Student: The target is antibiotic biosynthesis monooxygenase from Aquisalinus: MSFAVLYQWKVDPDRIADFRLAWRELTKGFIEECGGMGSRLHHTKDGWWAAYARWPDEESRDKARLSEAYVDASTVMKEVVLERRPEITMIITDDLLTQTHHGVE

The starting 90-residue minibinder is: GLEELRNIDAAARRVMAALSKLPTSQWDLGDVGAAFRKVGVKPTKSRVRRAKKVLLKSRGLSDEETKRAMFRFVRRALREAREARERAAQ

The predicted pose of the binder on its target:
């Protein structure tokens, strides 16, 4: 079964564009070099940002935490975050999400 | 600049205060990088790699033991950064 993590951040409202850019760069790096299986970024109604991220297993996610490859993007992302909620780690039991297609929607 | 590193122990305490908002088990290398930037020190690839070694060697240690190991590394890294800036200014 696949492993998932929910991350939640309160972001400096003047730096949202920087946060989103850094998040995208970091997430691409996780997919390309760390076995990441993708993520979605969300803005919540209570003013926070949340990302649901999939990984093959917890070991892969834990190794990515210490990856040297995308540290610049991770650093920028962390500079603009004001608060974090505890991560929620999850096992995917059922997966009925549909795919979002670039350029067709 | 040089002013931020005039007192190495004070600068190192600022780096550790930024990191200590998180349990050490949750630290990643971006957290370390952001903490170094609090005192104007770039998280170079060398500094990041050395921080990674500290975290790997600290597995199984208490939170406080890990913080002490990181503090020792941070102090050394900040001293090296100050020395490099002093040489460049000559």
């Amino acid at each position: 079964m696949s492993f998932a993590v929910l991350y939640q951040w309160k972001v400096d409202p003047d730096r949202i564009a920087d946060f989103r850019l850094a998040w995208r760069e970091l997430t691409k790096g996780f997919i390309e070099e760390c076995g990441g299986m993708g993520s979605r970024l969300h803005h919540t109604k209570d003013g926070w940002w949340a990302a649901y991220a999939r990984w093959p297993d917890e070991e892969s996610r834990d190794k990515a935490r210490l990856s040297e490859a995308y540290v610049d993007a991770s650093t920028v992302m962390k500079e603009v975050v004001l608060e974090r909620r505890p991560e929620i780690t999850m096992i995917i039991t059922d997966d009925l999400l549909t795919q979002t297609h670039h350029g067709v929607e | 600049g040089l002013e931020e590193l005039r007192n190495i122990d004070a600068a190192a305490r600022r780096v550790m205060a930024a990191l200590s908002k998180l349990p050490t088990s949750q630290w990643d290398l971006g957290d370390v990088g952001a903490a170094f930037r609090k005192v104007g020190v770039k998280p170079t690839k060398s500094r990041v790699r050395r921080a990674k070694k500290v975290l790997l060697k600290s597995r199984g240690l208490s939170d406080e033991e890990t913080k002490r190991a990181m503090f020792r590394f941070v102090r050394r890294a900040l001293r090296e950064a100050r020395e490099a800036r002093e040489r460049a200014a000559q």

Where do they meet?

Tutor: The target offers a helical surface bearing Arg65, Leu66, Val71, Thr75, Lys78 and Glu79, alongside Arg84 on a strand and Glu68, Pro86 and Glu87 in loops. Every structure and outcome here is computed, not measured. Mutations are in the binder, and each variant is compared with the parent sequence, the best so far.

Student: Consider leucine 22 to glutamine with lysine 52 to glutamate. Does that raise, lower or preserve binding?

Tutor: It is predicted to lower it, and no reliable pose emerges. Leu22 lay against target Arg84, and Lys52 formed a salt bridge with target Glu68, which a glutamate might repel.

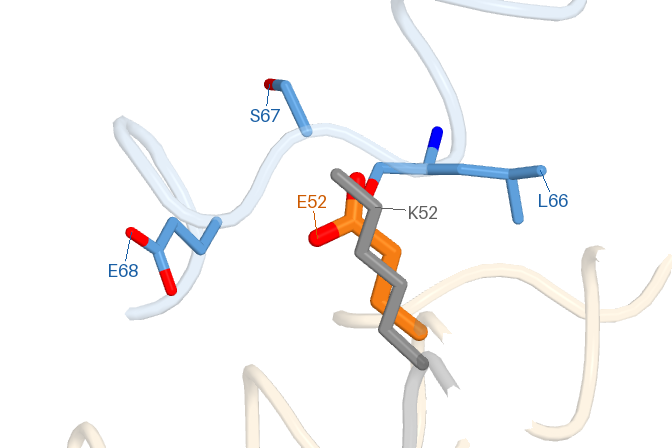
Lysine 52 to glutamate near target Leu66 and Glu68, with the old side chain gray, the new orange and the target blue. Each close-up shows one of several predicted models, with close polar atoms joined by dashes; the discussion ignores those that don't recur across predictions.

Student: Does binding get worse or better with glutamine 26 to arginine and alanine 34 to tyrosine?

Tutor: Worse, the prediction says. Arg26 pairs with target Glu87 but sits near the like charge of target Arg65, and binder Asp31 loses its bridge to target Arg84. Tyr34 keeps alanine's partners, target Lys78 and Glu79.

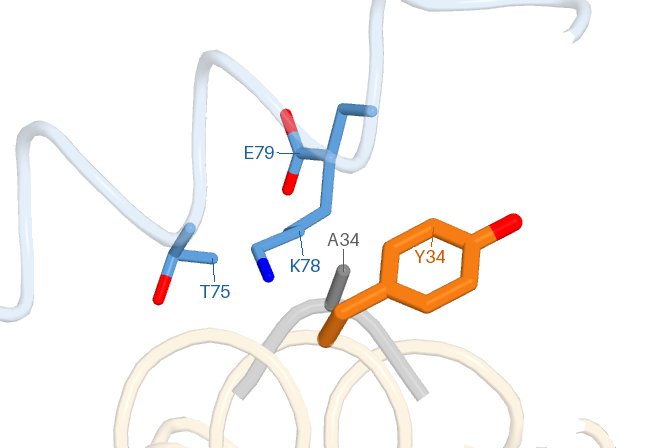
Alanine 34 to tyrosine near target Thr75, Lys78 and Glu79.

Student: Summarise the consequence of leucine 22 to tryptophan with arginine 49 to tyrosine.

Tutor: Greatly reduced predicted binding, with no dependable pose. Arg49 touched target Glu68, so losing its positive charge may hurt, as might tryptophan's bulk beside target Arg84.

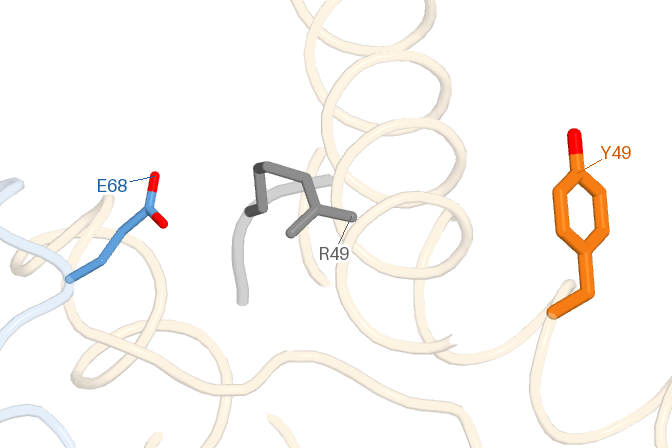
Arginine 49 to tyrosine, overlaid on the parent's pose near target Glu68.

Student: Tell me if leucine 29 to phenylalanine with valine 48 to threonine compromises binding.

Tutor: Yes, modelled binding is compromised and the placement uncertain. Both original helix residues touched target Val71, and Leu29 also met target Leu66. That nonpolar patch may suit neither a ring nor a hydroxyl.

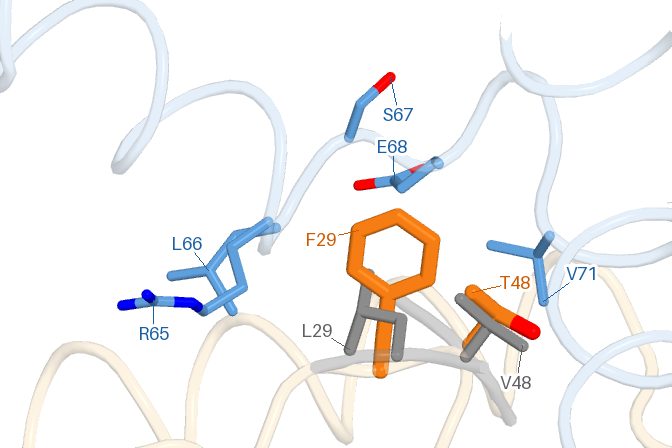
Leucine 29 to phenylalanine and valine 48 to threonine, overlaid on the parent's pose near target Leu66 and Val71.

Student: Would tryptophan 27 to asparagine with arginine 37 to asparagine be expected to raise or lower binding?

Tutor: Lower it sharply, leaving no convincing pose. Trp27 only grazed target Arg65, but Arg37 formed a salt bridge with target Glu79, which short, neutral asparagine cannot replace.

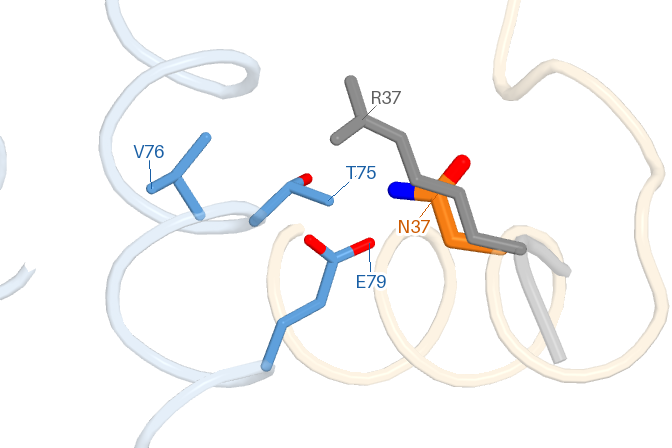
Arginine 37 to asparagine, overlaid on the parent's pose near target Thr75 and Glu79.

Student: Consider glutamine 26 to glutamate with glycine 33 to serine. What happens to binding?

Tutor: It is predicted to rise, and this becomes the parent sequence. Where glutamine only brushed target Arg65, Glu26 bridges to target Arg84, touches Pro86 and hydrogen-bonds to the backbone of Glu87, despite that residue's like charge. Ser33 adds a hydrogen bond to target Thr75. Either mutation could be responsible.

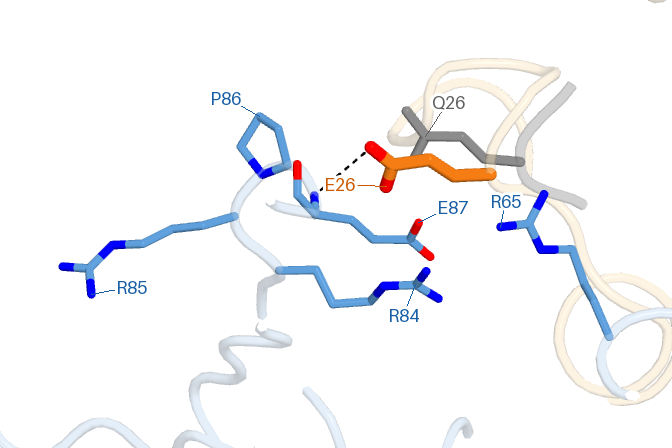
Glutamine 26 to glutamate near target Arg65, Arg84, Pro86 and Glu87.

Student: Is binding worse or better with leucine 29 to valine and valine 48 to leucine?

Tutor: Much worse in the prediction, with no trustworthy pose. Both stay nonpolar, so the patch at target Leu66 and Val71 may need a particular shape too.

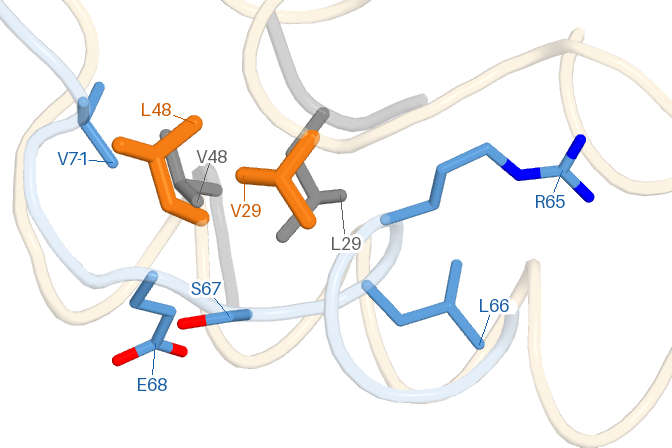
Leucine 29 to valine and valine 48 to leucine near target Leu66 and Val71.

Student: Summarise glutamate 26 to aspartate with aspartate 31 to proline.

Tutor: Severely reduced computed binding, and no settled pose. The shorter acid may not reach target Arg84, while proline removes Asp31's bridges to target Lys78 and Arg84 and could distort its helix.

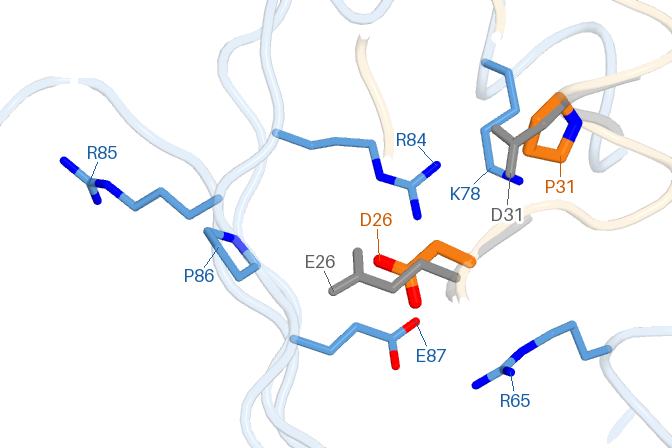
Glutamate 26 to aspartate and aspartate 31 to proline, overlaid on the parent's pose near target Lys78 and Arg84.

Student: Does glutamate 26 to phenylalanine with glycine 30 to alanine compromise binding?

Tutor: Yes, badly, by prediction, and the pose is unreliable. Phenylalanine cannot make Glu26's polar contacts. Gly30 skimmed target Ser74, Thr75 and Lys78, where even a methyl might crowd.

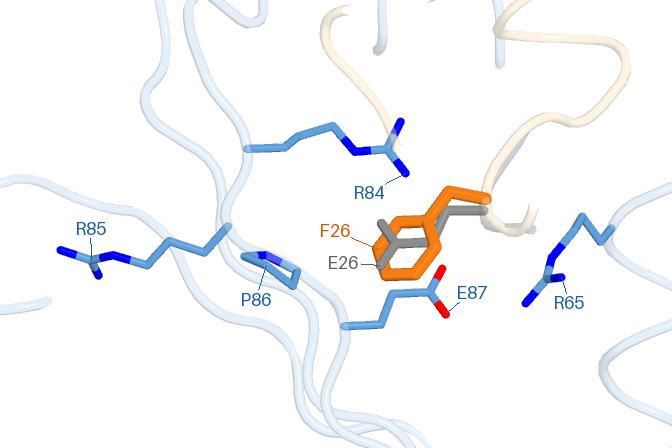
Glutamate 26 to phenylalanine, overlaid on the parent's pose near target Arg84 and Glu87.

Student: Would aspartate 28 to tyrosine with aspartate 31 to tyrosine raise or lower binding?

Tutor: Lower it, the model suggests. Tyr28 rests against target Phe30, Arg65 and Ser74, and Tyr31 against target Lys78. New contacts apparently fail to repay the aspartates' lost salt bridges to target Lys78 and Arg84.

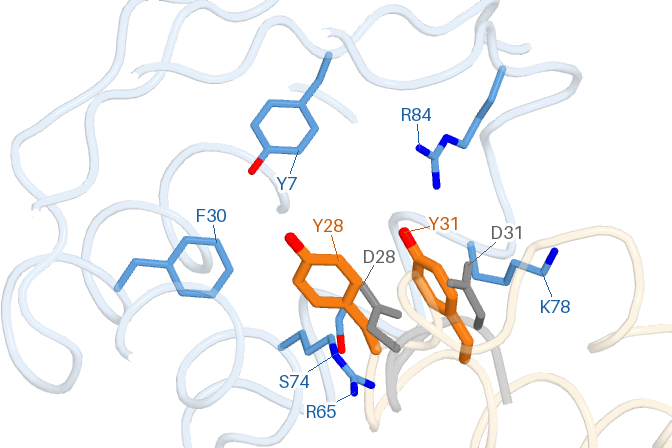
Aspartate 28 to tyrosine and aspartate 31 to tyrosine near target Phe30, Arg65, Lys78 and Arg84.

Student: Consider leucine 22 to tyrosine with serine 33 to glycine. Which way does binding go?

Tutor: Up, in the prediction, so both carry forward. Tyr22 lies against target Arg84 as leucine did, and a ring may suit arginine's flat end. Binder Lys21 gains a hydrogen bond to target Leu82's backbone. Serine's bond to target Thr75 disappears, so it seems dispensable.

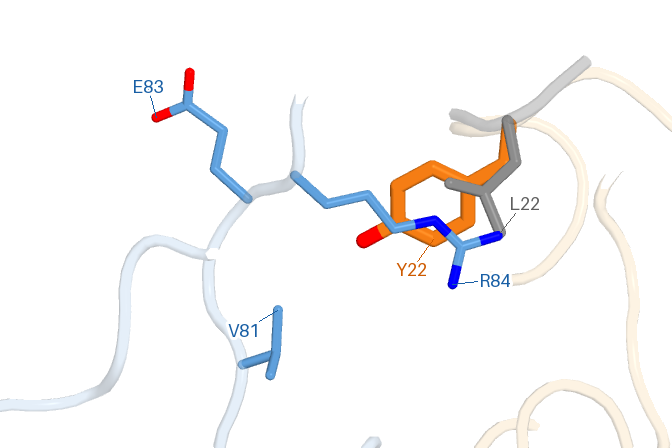
Leucine 22 to tyrosine near target Val81, Glu83 and Arg84.

Student: Worse or better with glutamate 26 to asparagine and alanine 34 to threonine?

Tutor: Predicted to be worse. Asn26 hydrogen-bonds to target Glu87 without the charge conflict, but Thr34 loses alanine's close fit against target Lys78 and Glu79. Binder Arg37 also loses its bridge to that glutamate.

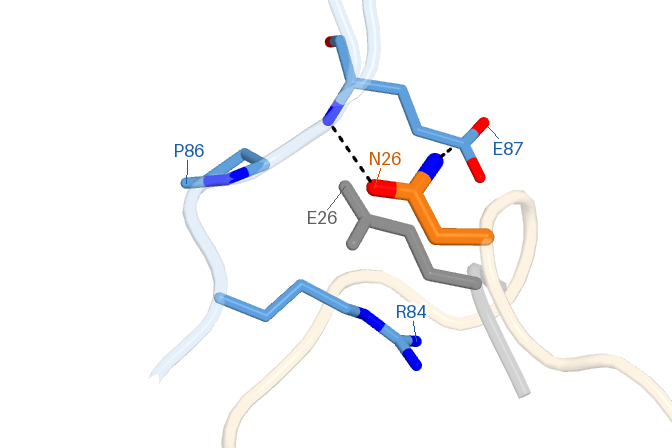
Glutamate 26 to asparagine near target Arg84, Pro86 and Glu87.

Student: Summarise glycine 33 to phenylalanine, arginine 72 to proline and arginine 82 to lysine together.

Tutor: Enhanced predicted binding, giving a new parent sequence. Glycine hardly reached target Thr75, whereas Phe33 covers both it and Val71, though binder Leu29 loses touch with that valine. The other mutations make no lasting target contact, so the ring is the likeliest explanation, but it isn't tested alone.

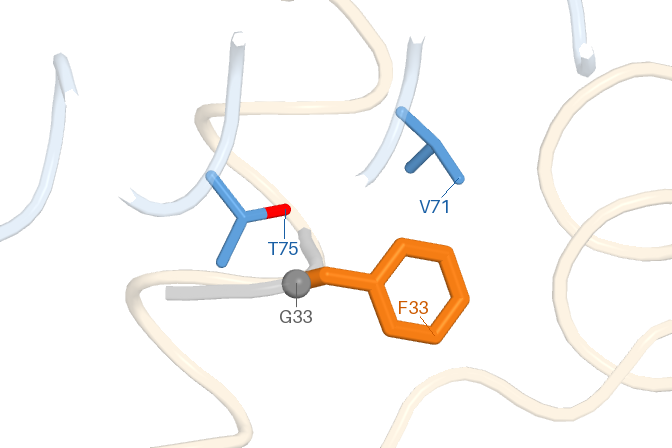
Glycine 33 to phenylalanine near target Val71 and Thr75.

Student: Tell me if tyrosine 22 to glutamate with serine 25 to proline compromises binding.

Tutor: Yes, predicted binding falls steeply. Glu22 gains a bridge to target Arg84, but binder Glu26 loses its own. Ser25's backbone hydrogen bond to target Arg65 also goes, perhaps because proline reshapes the loop.

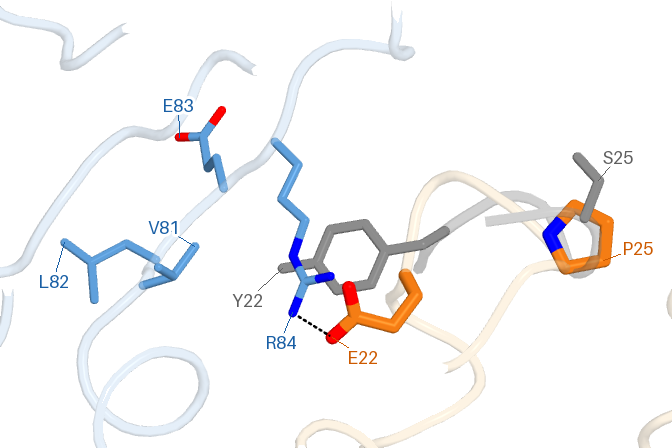
Tyrosine 22 to glutamate and serine 25 to proline near target Val81 through Arg84.

Student: Would aspartate 28 to asparagine, leucine 29 to isoleucine and arginine 59 to methionine raise or lower binding?

Tutor: Lower it greatly, as modelled, with no credible pose. Asparagine lacks the charge that paired with target Lys78, and isoleucine may fit target Leu66 poorly. Arg59 made only glancing contact.

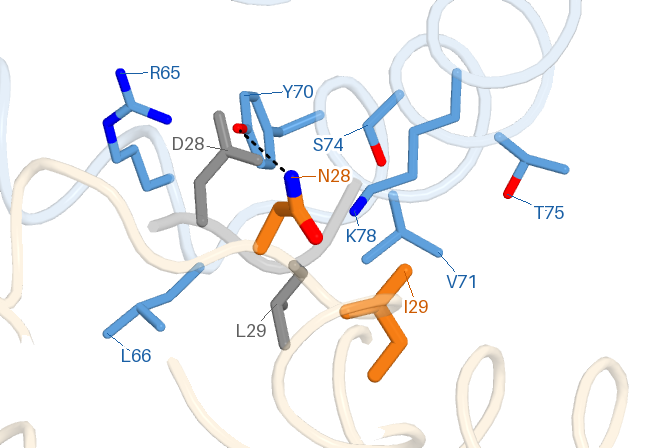
Aspartate 28 to asparagine and leucine 29 to isoleucine near target Arg65, Leu66 and Lys78.

Student: Consider tyrosine 22 to arginine, serine 25 to tryptophan and lysine 52 to tyrosine. What happens to binding?

Tutor: It is predicted to drop heavily, and the placement is uncertain. Arg22 could repel target Arg84, tryptophan could crowd target Arg65, and Tyr52 removes a positive charge beside target Glu68.

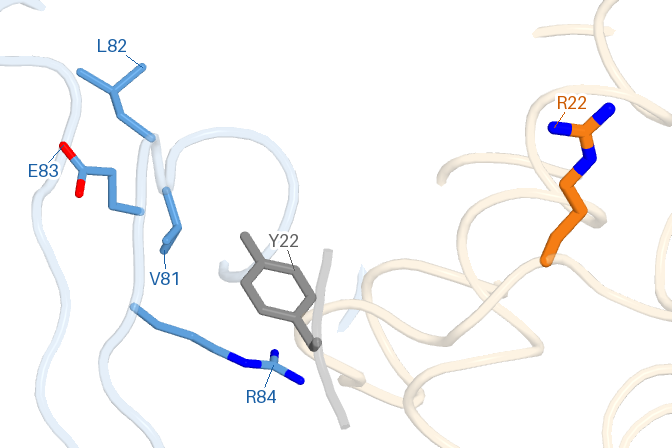
Tyrosine 22 to arginine, overlaid on the parent's pose near target Glu83 and Arg84.

Student: Which design is best overall?

Tutor: The one carrying Tyr22, Glu26, Phe33, Pro72 and Lys82, with a confident modelled interface and far better predicted binding than the start: GLEELRNIDAAARRVMAALSKYPTSEWDLGDVFAAFRKVGVKPTKSRVRRAKKVLLKSRGLSDEETKRAMFPFVRRALREAKEARERAAQ

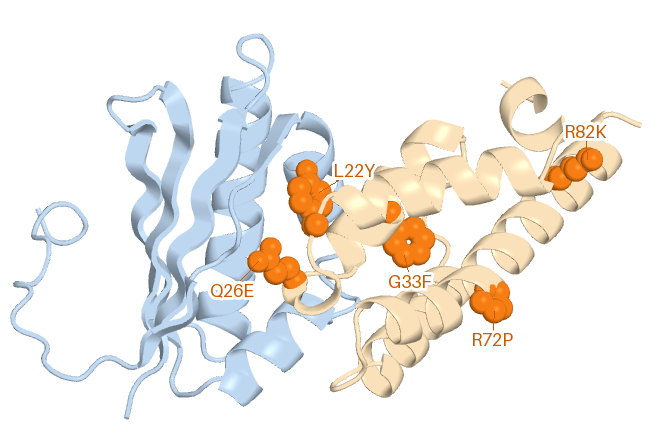
The final complex, with the target pale blue, the binder pale orange and side chains differing from the start as orange spheres.

Student: What does this target want from a binder?

Tutor: The predictions favor acids at binder positions 26, 28 and 31, facing target Lys78 and Arg84, with Tyr22 against that arginine and Ser25's backbone bonding to target Arg65. They favor positive Arg37 and Lys52 opposite target Glu79 and Glu68. Binder Leu29, Leu55 and Leu56 cover target Leu66, Phe33 and Val48 cover target Val71, and position 34 does best as a small alanine.

They disfavor removing or reversing those charges, proline at 25 or 31, and reshaping Leu29 or Val48. Since the mutations come in groups, each single-position preference remains an inference.